User: The target is a DUF4176 domain-containing protein from Lactobacillales: MLPIGSIVFLQEGSQKLMIISRSVVVEEQGRNVLFDYSASLYPLGINPERTYYFNKENIDKVIFEGYKDEEEERFQELYEQWLEDEGSRYPKGKVVGKDK

The starting nanobody, numbered sequentially, is: EVQLVESGGGVVQPGRSLRLSCAASGFRISFYSMHWVRQAPGKGLEWIGNIDGFGYTNYNPSLKSLVTISRDDSTNTLYLQMNSLRAEDTAIYYCARALQPFSPGSPLDYWGKGTLVTVSS

Structure prediction before any mutation:
């Protein structure tokens, strides 16, 4: 799992994205789906109207890996517990041509 | 299924303290931001505060000296301690869970039925 602040390109994407959240539950068509990541445009930053949701298999290239410390390691442990106990019941979200 | 049940409401005299409980089932409260929200009669919702998955608390600035939010992970229970109660604190008090795990800023998607607190002489 990439830390927040990581910068990536998506497959068939033309713009750099900065990862802002992990383990994101999103409502799509009346149901909740799980994405690995949400991101904003680099270098412009957070814009609620232009948030990108994707999974690790949608990443083409990691340009920069964000900061990691013991708190990030603890987050990943808690995420794994949550995924096993509760999160695995969500269907995986799919990227549908959103990155032009 | 996800359920939240508030308890501990009732009639209390001004100046007294009161502790509300929110029993959660169907999920572990330590994974989510848990919130207290109140609604006075005929008024809109007023956010009281939250406790997140790492145990950090945030409070409505207008209430922060009067309230404390805590949780007990072993009983899966959220608490609201209210001190120096006044007539304006008369409201229905709700607990709620954020949609996102580990994120205090996500929308609140599960709510309890609320517990009524009446502050009256």
């Amino acid at each position: 799992m990439l830390p927040i602040g990581s910068i990536v390109f998506l497959q068939e994407g033309s713009q750099k994205l900065m990862i802002i959240s992990r383990s994101v539950v999103v409502e799509e068509q009346g149901r909740n789906v799980l994405f690995d990541y949400s991101a904003s445009l680099y270098p412009l930053g957070i814009n609620p109207e232009r948030t990108y949701y994707f999974n690790k298999e949608n990443i083409d290239k990691v340009i920069f890996e964000g900061y990691k410390d013991e708190e990030e390691e603890r987050f990943q442990e808690l995420y794994e517990q949550w995924l096993e106990d509760e999160g695995s019941r969500y269907p995986k979200g799919k990227v549908v041509g959103k990155d032009k | 299924e996800v359920q939240l049940v508030e308890s501990g409401g009732g009639v209390v005299q001004p100046g007294r303290s009161l502790r509300l409980s929110c029993a959660a089932s169907g999920f572990r409260i330590s994974f989510y931001s848990m919130h207290w929200v109140r609604q006075a009669p005929g008024k809109g919702l007023e956010w009281i505060g939250n406790i997140d998955g790492f145990g950090y608390t945030n409070y409505n600035p207008s209430l922060k000296s009067l309230v404390t939010i805590s949780r007990d992970d072993s009983t899966n229970t959220l608490y609201l301690q209210m001190n120096s109660l006044r007539a304006e604190d008369t409201a229905i008090y709700y607990c709620a869970r954020a949609l996102q795990p580990f994120s205090p800023g996500s929308p609140l998607d599960y709510w309890g039925k609320g517990t009524l607190v009446t502050v009256s002489s």

All structures and binding changes here are computed predictions for each variant, not measurements.

What happens with binder Phe31 to His?

Expert: The predicted effect is negative. In CDR1, Phe31 rests against target Gln81, Trp82 and Glu86, whereas the His candidate has no reliable pose. A smaller, more polar ring probably suits this helical surface less well.

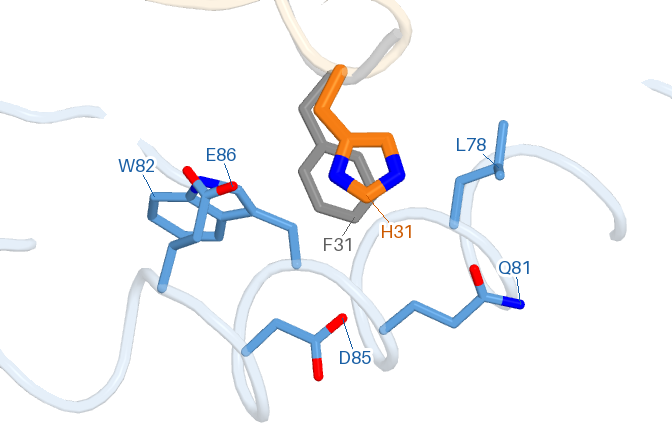
Phe31 to His near target Gln81, Trp82 and Glu86, with the old side chain gray, the new one orange and target residues blue. Only one of the repeated predictions is pictured each time, with dashes for its possible hydrogen bonds; a bond that most other predictions lack is treated as absent in the text.

User: What about Phe31 to Trp with Phe54 to Asp?

Expert: The pair is predicted to destabilize the complex. Phe54 in CDR2 lies against target Arg74, Phe75 and Leu78, and Asp would remove that hydrophobic cover. The candidate cannot be placed confidently, however, and either swap could be responsible.

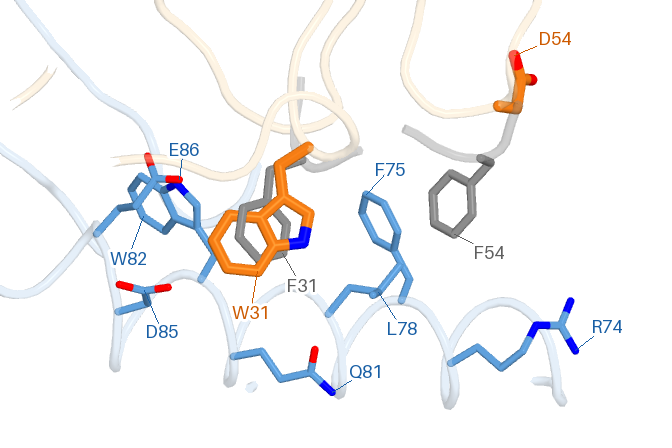
Phe31 to Trp and Phe54 to Asp, with target Arg74, Phe75, Leu78 and Trp82.

User: And Phe31 to Met with Gln100 to Val?

Expert: The predicted effect is again negative. Gln100 in CDR3 contacts target Val24 and Val25 and hydrogen-bonds to the Val25 backbone. Valine's side chain cannot form hydrogen bonds, but the new pose is uncertain and the two swaps cannot be separated.

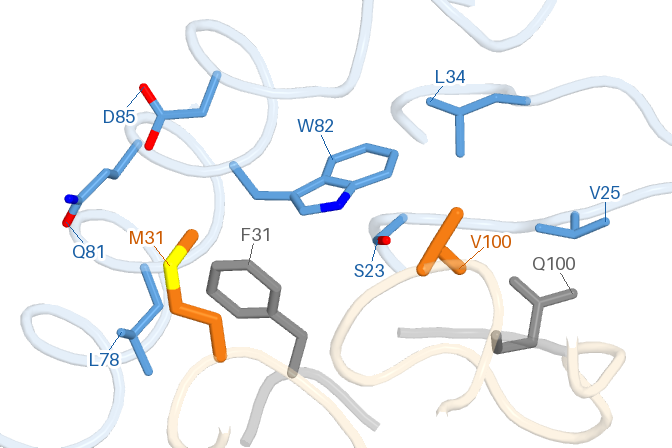
Phe31 to Met and Gln100 to Val, with target Val25, Gln81 and Trp82.

User: How do Gln100 to Asp and Pro101 to Ile fare?

Expert: They are predicted to destabilize the complex. Both Gln100 and the proline ring that sits against target Trp82 are gone, and no dependable pose emerges. Lost packing or altered loop shape could contribute.

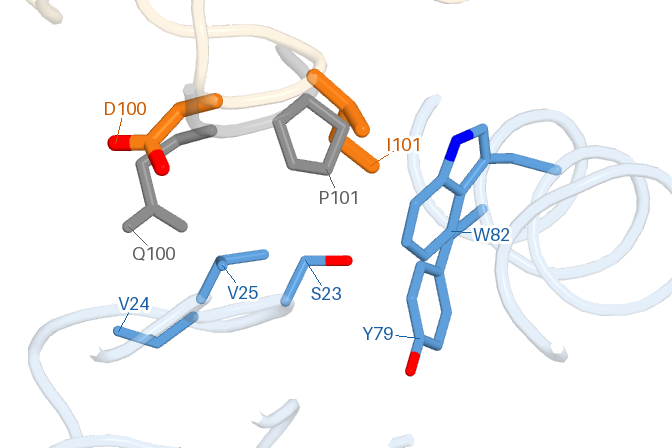
Gln100 to Asp and Pro101 to Ile, with target Val24, Val25 and Trp82.

User: Tyr32 to Met with Pro101 to Glu?

Expert: The predicted effect is negative, so the starting design remains the template. Tyr32 in CDR1 hydrogen-bonds to target Trp82 and Glu86 and, like Pro101, presses against Trp82. Removing both rings may undermine that patch, though the new contacts are unresolved.

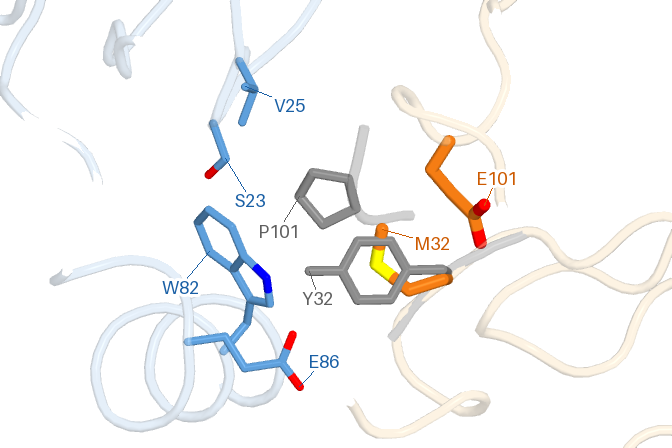
Tyr32 to Met and Pro101 to Glu, with target Trp82 and Glu86.

User: What does Gln100 to Ile do?

Expert: It is predicted to stabilize the complex, and this candidate becomes the template. Ile100 gives up the backbone hydrogen bond but nestles against target Val25 and Trp82, plausible partners for a hydrophobic side chain.

The pose also shifts. Binder Ser30 gains a backbone hydrogen bond to target Arg74, and binder Phe31 leaves Trp82 for Glu77 and Leu78. Binder Arg28 loses its salt bridge with Asp85 and its backbone hydrogen bond to Glu86.

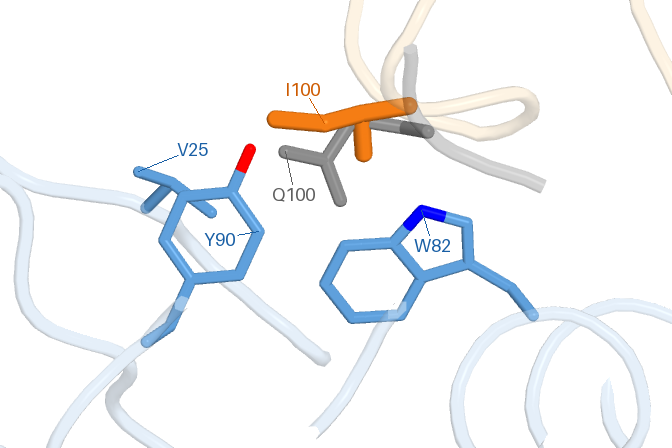
Gln100 to Ile, with target Val25, Trp82 and Tyr90.

User: And Phe31 to Ser?

Expert: The predicted effect is strongly negative. The template's Phe31 covers target Glu77, Leu78 and Gln81, while the Ser candidate finds no convincing pose. Serine is probably too small and polar to replace the ring.

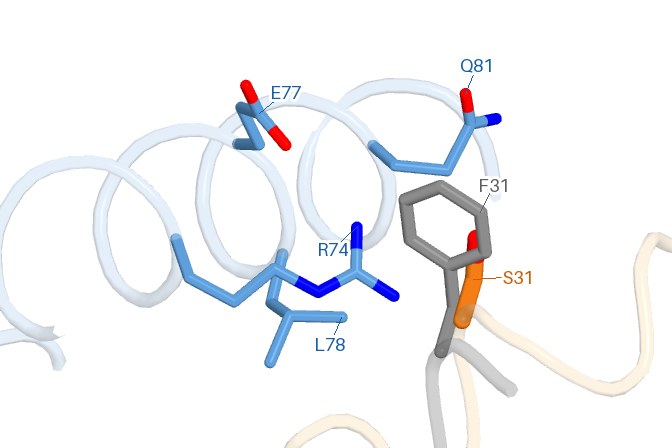
Phe31 to Ser, with target Glu77, Leu78 and Gln81.

User: What about Ser30 to Lys with Ile100 to Ser?

Expert: The predicted effect is positive, and both swaps enter the template. Lys30 hydrogen-bonds to target Gln81, replacing the link to Arg74. Ser100 trades isoleucine's packing for a hydrogen bond to the target's Val25 backbone.

The pose moves again, restoring both interactions of binder Arg28 and returning Phe31 to target Trp82 as it leaves Glu77. Binder Tyr32 loses a hydrogen bond to target Asp85, and binder Arg97 a salt bridge with Glu86. Neither swap can take the credit alone.

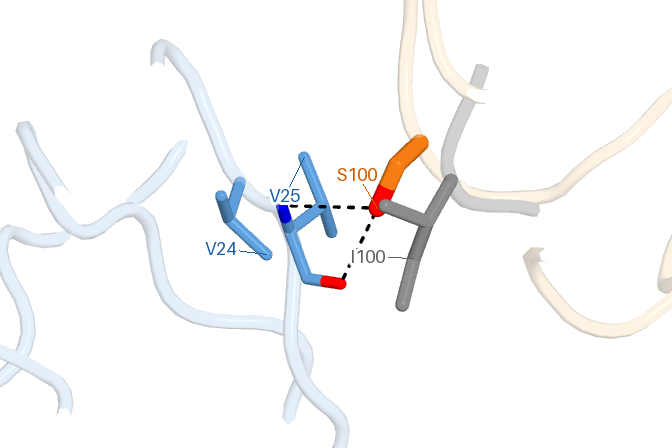
Ile100 to Ser, with target Val24 and Val25.

User: Ser103 to Val with Asp109 to Ala?

Expert: Together they are predicted to stabilize the complex, and both carry forward. Neither CDR3 position had a consistent target contact. Val103 now lies against target Ser21 on a strand, while Ala109 still has no steady partner. The added packing may help, but so might removing the charge.

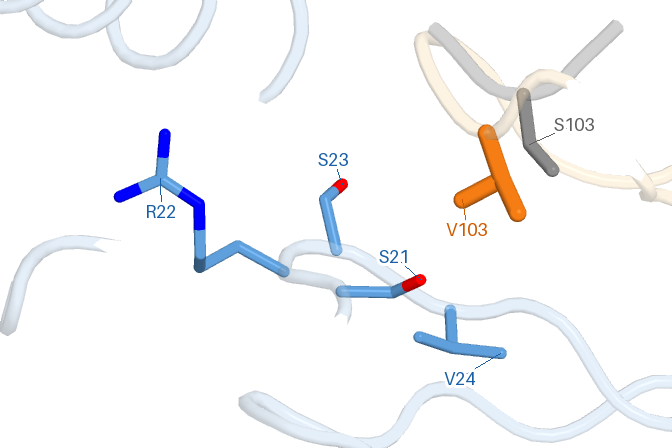
Ser103 to Val, with target Ser21 through Val24.

User: How does Ser100 to Lys fare?

Expert: It is predicted to destabilize the complex greatly. Lys keeps the hydrogen bond to the target's Val25 backbone but no longer packs there. Binder Tyr32, Leu99 and Val103 also lose their packing against target Trp82, Val25 and Ser21, respectively. A long, charged side chain may disturb its neighbors' fit.

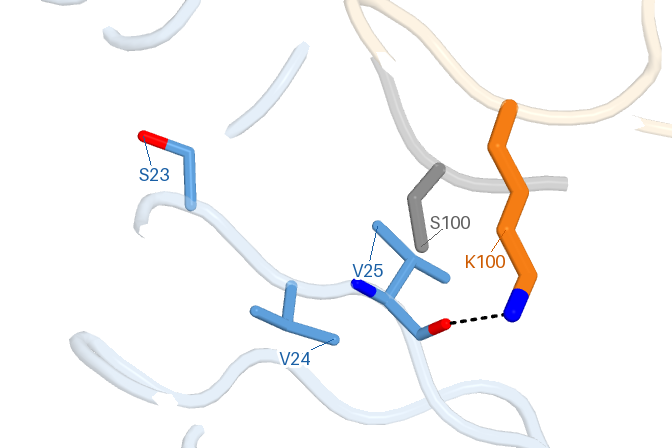
Ser100 to Lys, with target Ser23, Val24 and Val25.

User: And Tyr56 to Asn?

Expert: The predicted effect is about neutral, and the template stands. Tyr56 in CDR2 hydrogen-bonds to target Glu71, whereas Asn makes no lasting contact, suggesting that this bond contributes little.

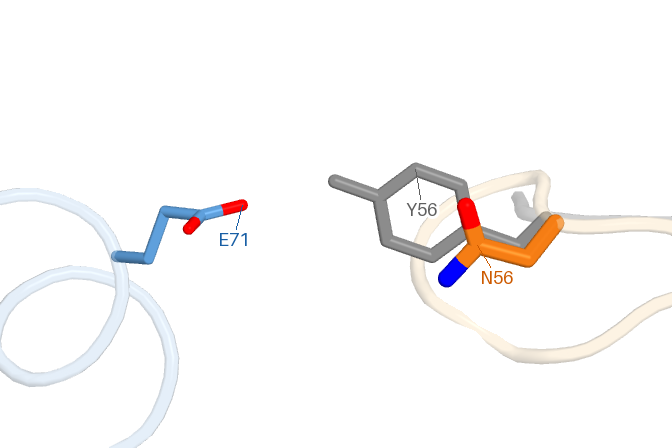
Tyr56 to Asn, with target Glu71.

User: What about Gly53 to Pro?

Expert: This swap has a positive predicted effect and joins the template. Gly53 only grazes target Leu78, and Pro only grazes Arg74. Binder Arg28 loses its salt bridge and Tyr32 its packing against target Trp82, so the contacts do not explain the gain. Proline may stiffen CDR2 in a useful shape.

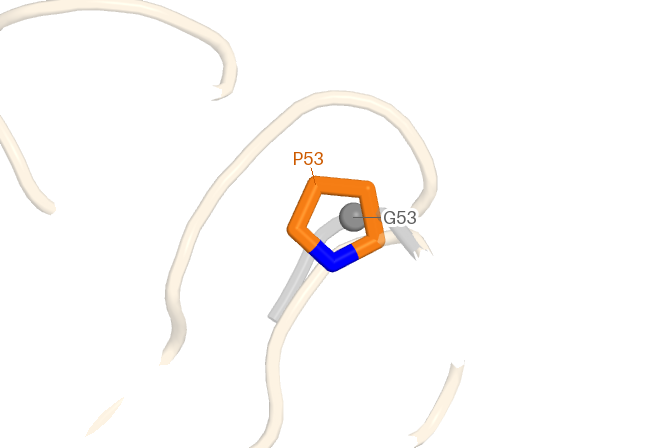
Gly53 to Pro, with no target residue near enough to be drawn.

User: Ser100 to Ala?

Expert: A large destabilization is predicted. Ala still touches target Val25 but loses the backbone hydrogen bond and the contact with Val24. The hydroxyl seems important in this pose. Ile did without it earlier, perhaps because it could reach target Trp82 in a shifted pose.

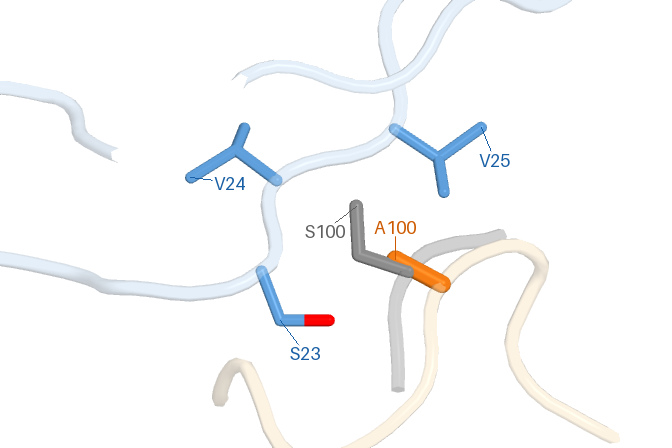
Ser100 to Ala, with target Ser23, Val24 and Val25.

User: What do Phe31 to Thr and Leu99 to Tyr do?

Expert: Their predicted effect is strongly negative. In the template, Phe31 spans target Leu78, Gln81, Trp82 and Glu86, and Leu99 in CDR3 meets target Val25. The candidate has no trustworthy pose. That fits the earlier losses of Phe31, leaving the effect of Tyr99 unknown.

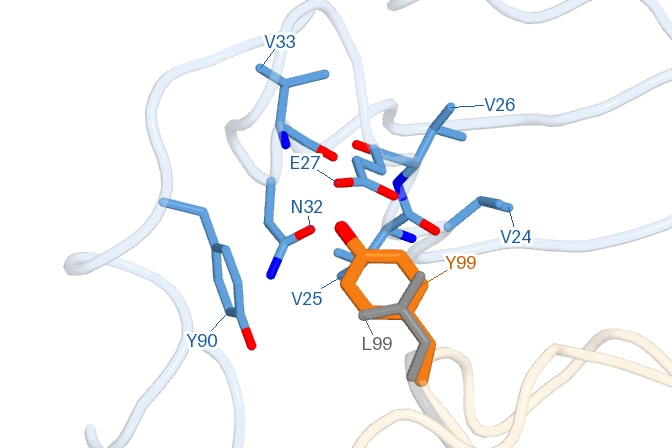
Leu99 to Tyr, with target Val25, Glu27 and Asn32.

User: And Lys30 to His with Tyr56 to Arg?

Expert: Predicted stability is essentially unchanged, so neither is kept. The hydrogen bonds to target Gln81 and Glu71 disappear: His30 merely brushes Leu78 and Gln81, and Arg56 has no steady partner. Binder Tyr32 regains its packing against target Trp82, which may compensate.

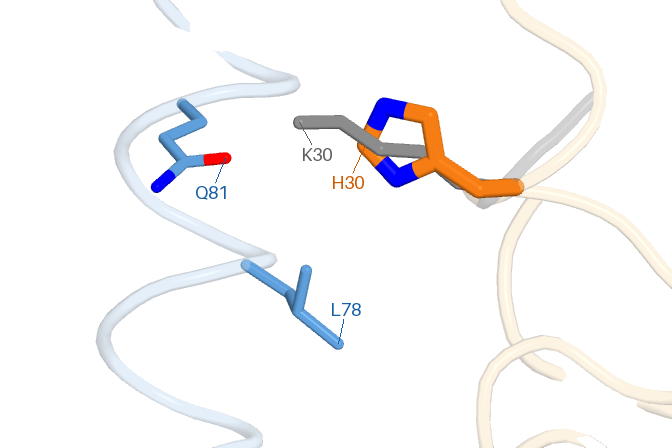
Lys30 to His, with target Leu78 and Gln81.

User: Phe54 to Tyr?

Expert: The predicted effect is roughly neutral, and the template keeps Phe. Both rings lie against target Glu71 and Arg74. Tyr trades packing against target Phe75 for hydrogen bonds to the Glu71 and Phe75 backbones, while binder Tyr56 loses its bond to Glu71. These changes may cancel.

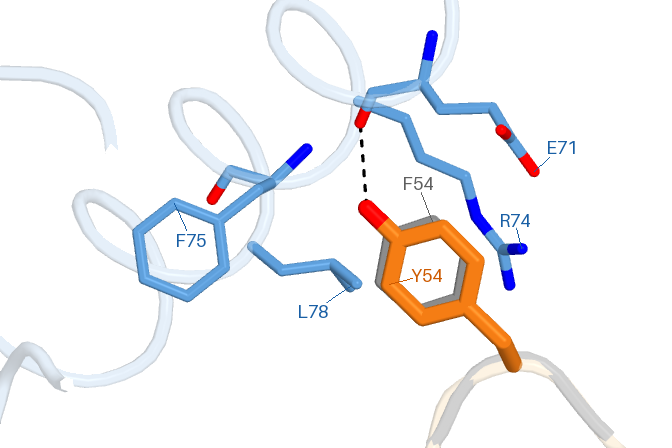
Phe54 to Tyr, with target Glu71, Arg74, Phe75 and Leu78.

User: What about Tyr56 to Arg alone?

Expert: It makes little predicted difference and is not carried forward. A salt bridge replaces the hydrogen bond to target Glu71, while binder Val103 loses contact with target Val24. As with Asn, this position appears tolerant.

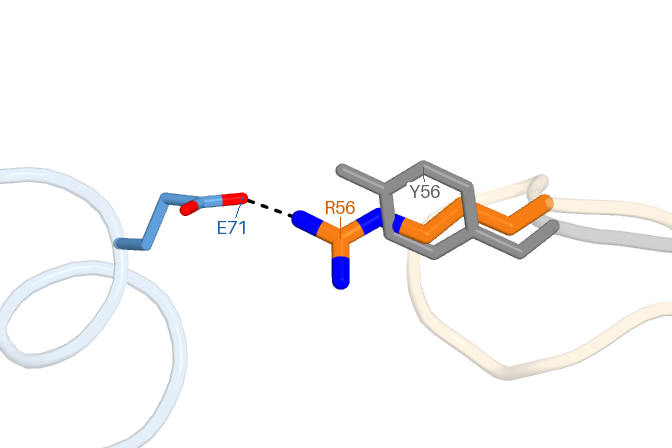
Tyr56 to Arg, with target Glu71.

User: Which design is best overall?

Expert: It is the template carrying Ser30 to Lys, Gly53 to Pro, Gln100 to Ser, Ser103 to Val and Asp109 to Ala. Its interface is confidently modelled, and its complex is predicted to be far more stable than the starting one.

Its sequence is: EVQLVESGGGVVQPGRSLRLSCAASGFRIKFYSMHWVRQAPGKGLEWIGNIDPFGYTNYNPSLKSLVTISRDDSTNTLYLQMNSLRAEDTAIYYCARALSPFVPGSPLAYWGKGTLVTVSS

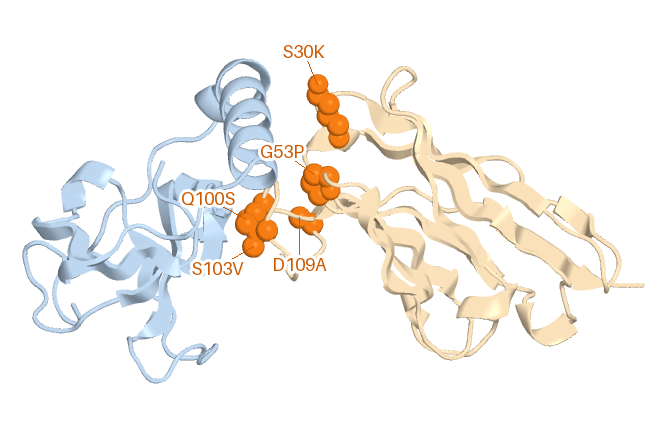
The whole final complex, with the target pale blue, the binder pale orange and side chains that differ from the start as orange spheres.

User: What does this target want from a binder?

Expert: The predictions favor rings across the target's helical face, particularly around Phe75, Leu78 and Trp82. Binder Phe31, Phe54, Pro101 and Phe102 supply that packing, while Tyr32 hydrogen-bonds to target Trp82 and Glu86. The evidence is clearest for Phe31, and position 54 also accepts Tyr. Tyr32 and Pro101 change only in paired swaps, and the case for Phe102 rests on contacts alone.

Along the target's Ser21 to Val25 stretch, they favor binder Ser100 bonding to the Val25 backbone, with hydrophobic Leu99 and Val103 nearby. Pro53 is favored in its own right, but Lys30, Val103 and Ala109 only as members of pairs.

They argue against small or polar replacements for binder Phe31, and against Ala or Lys in place of Ser100. New polar bonds to target Glu71 bring no predicted gain.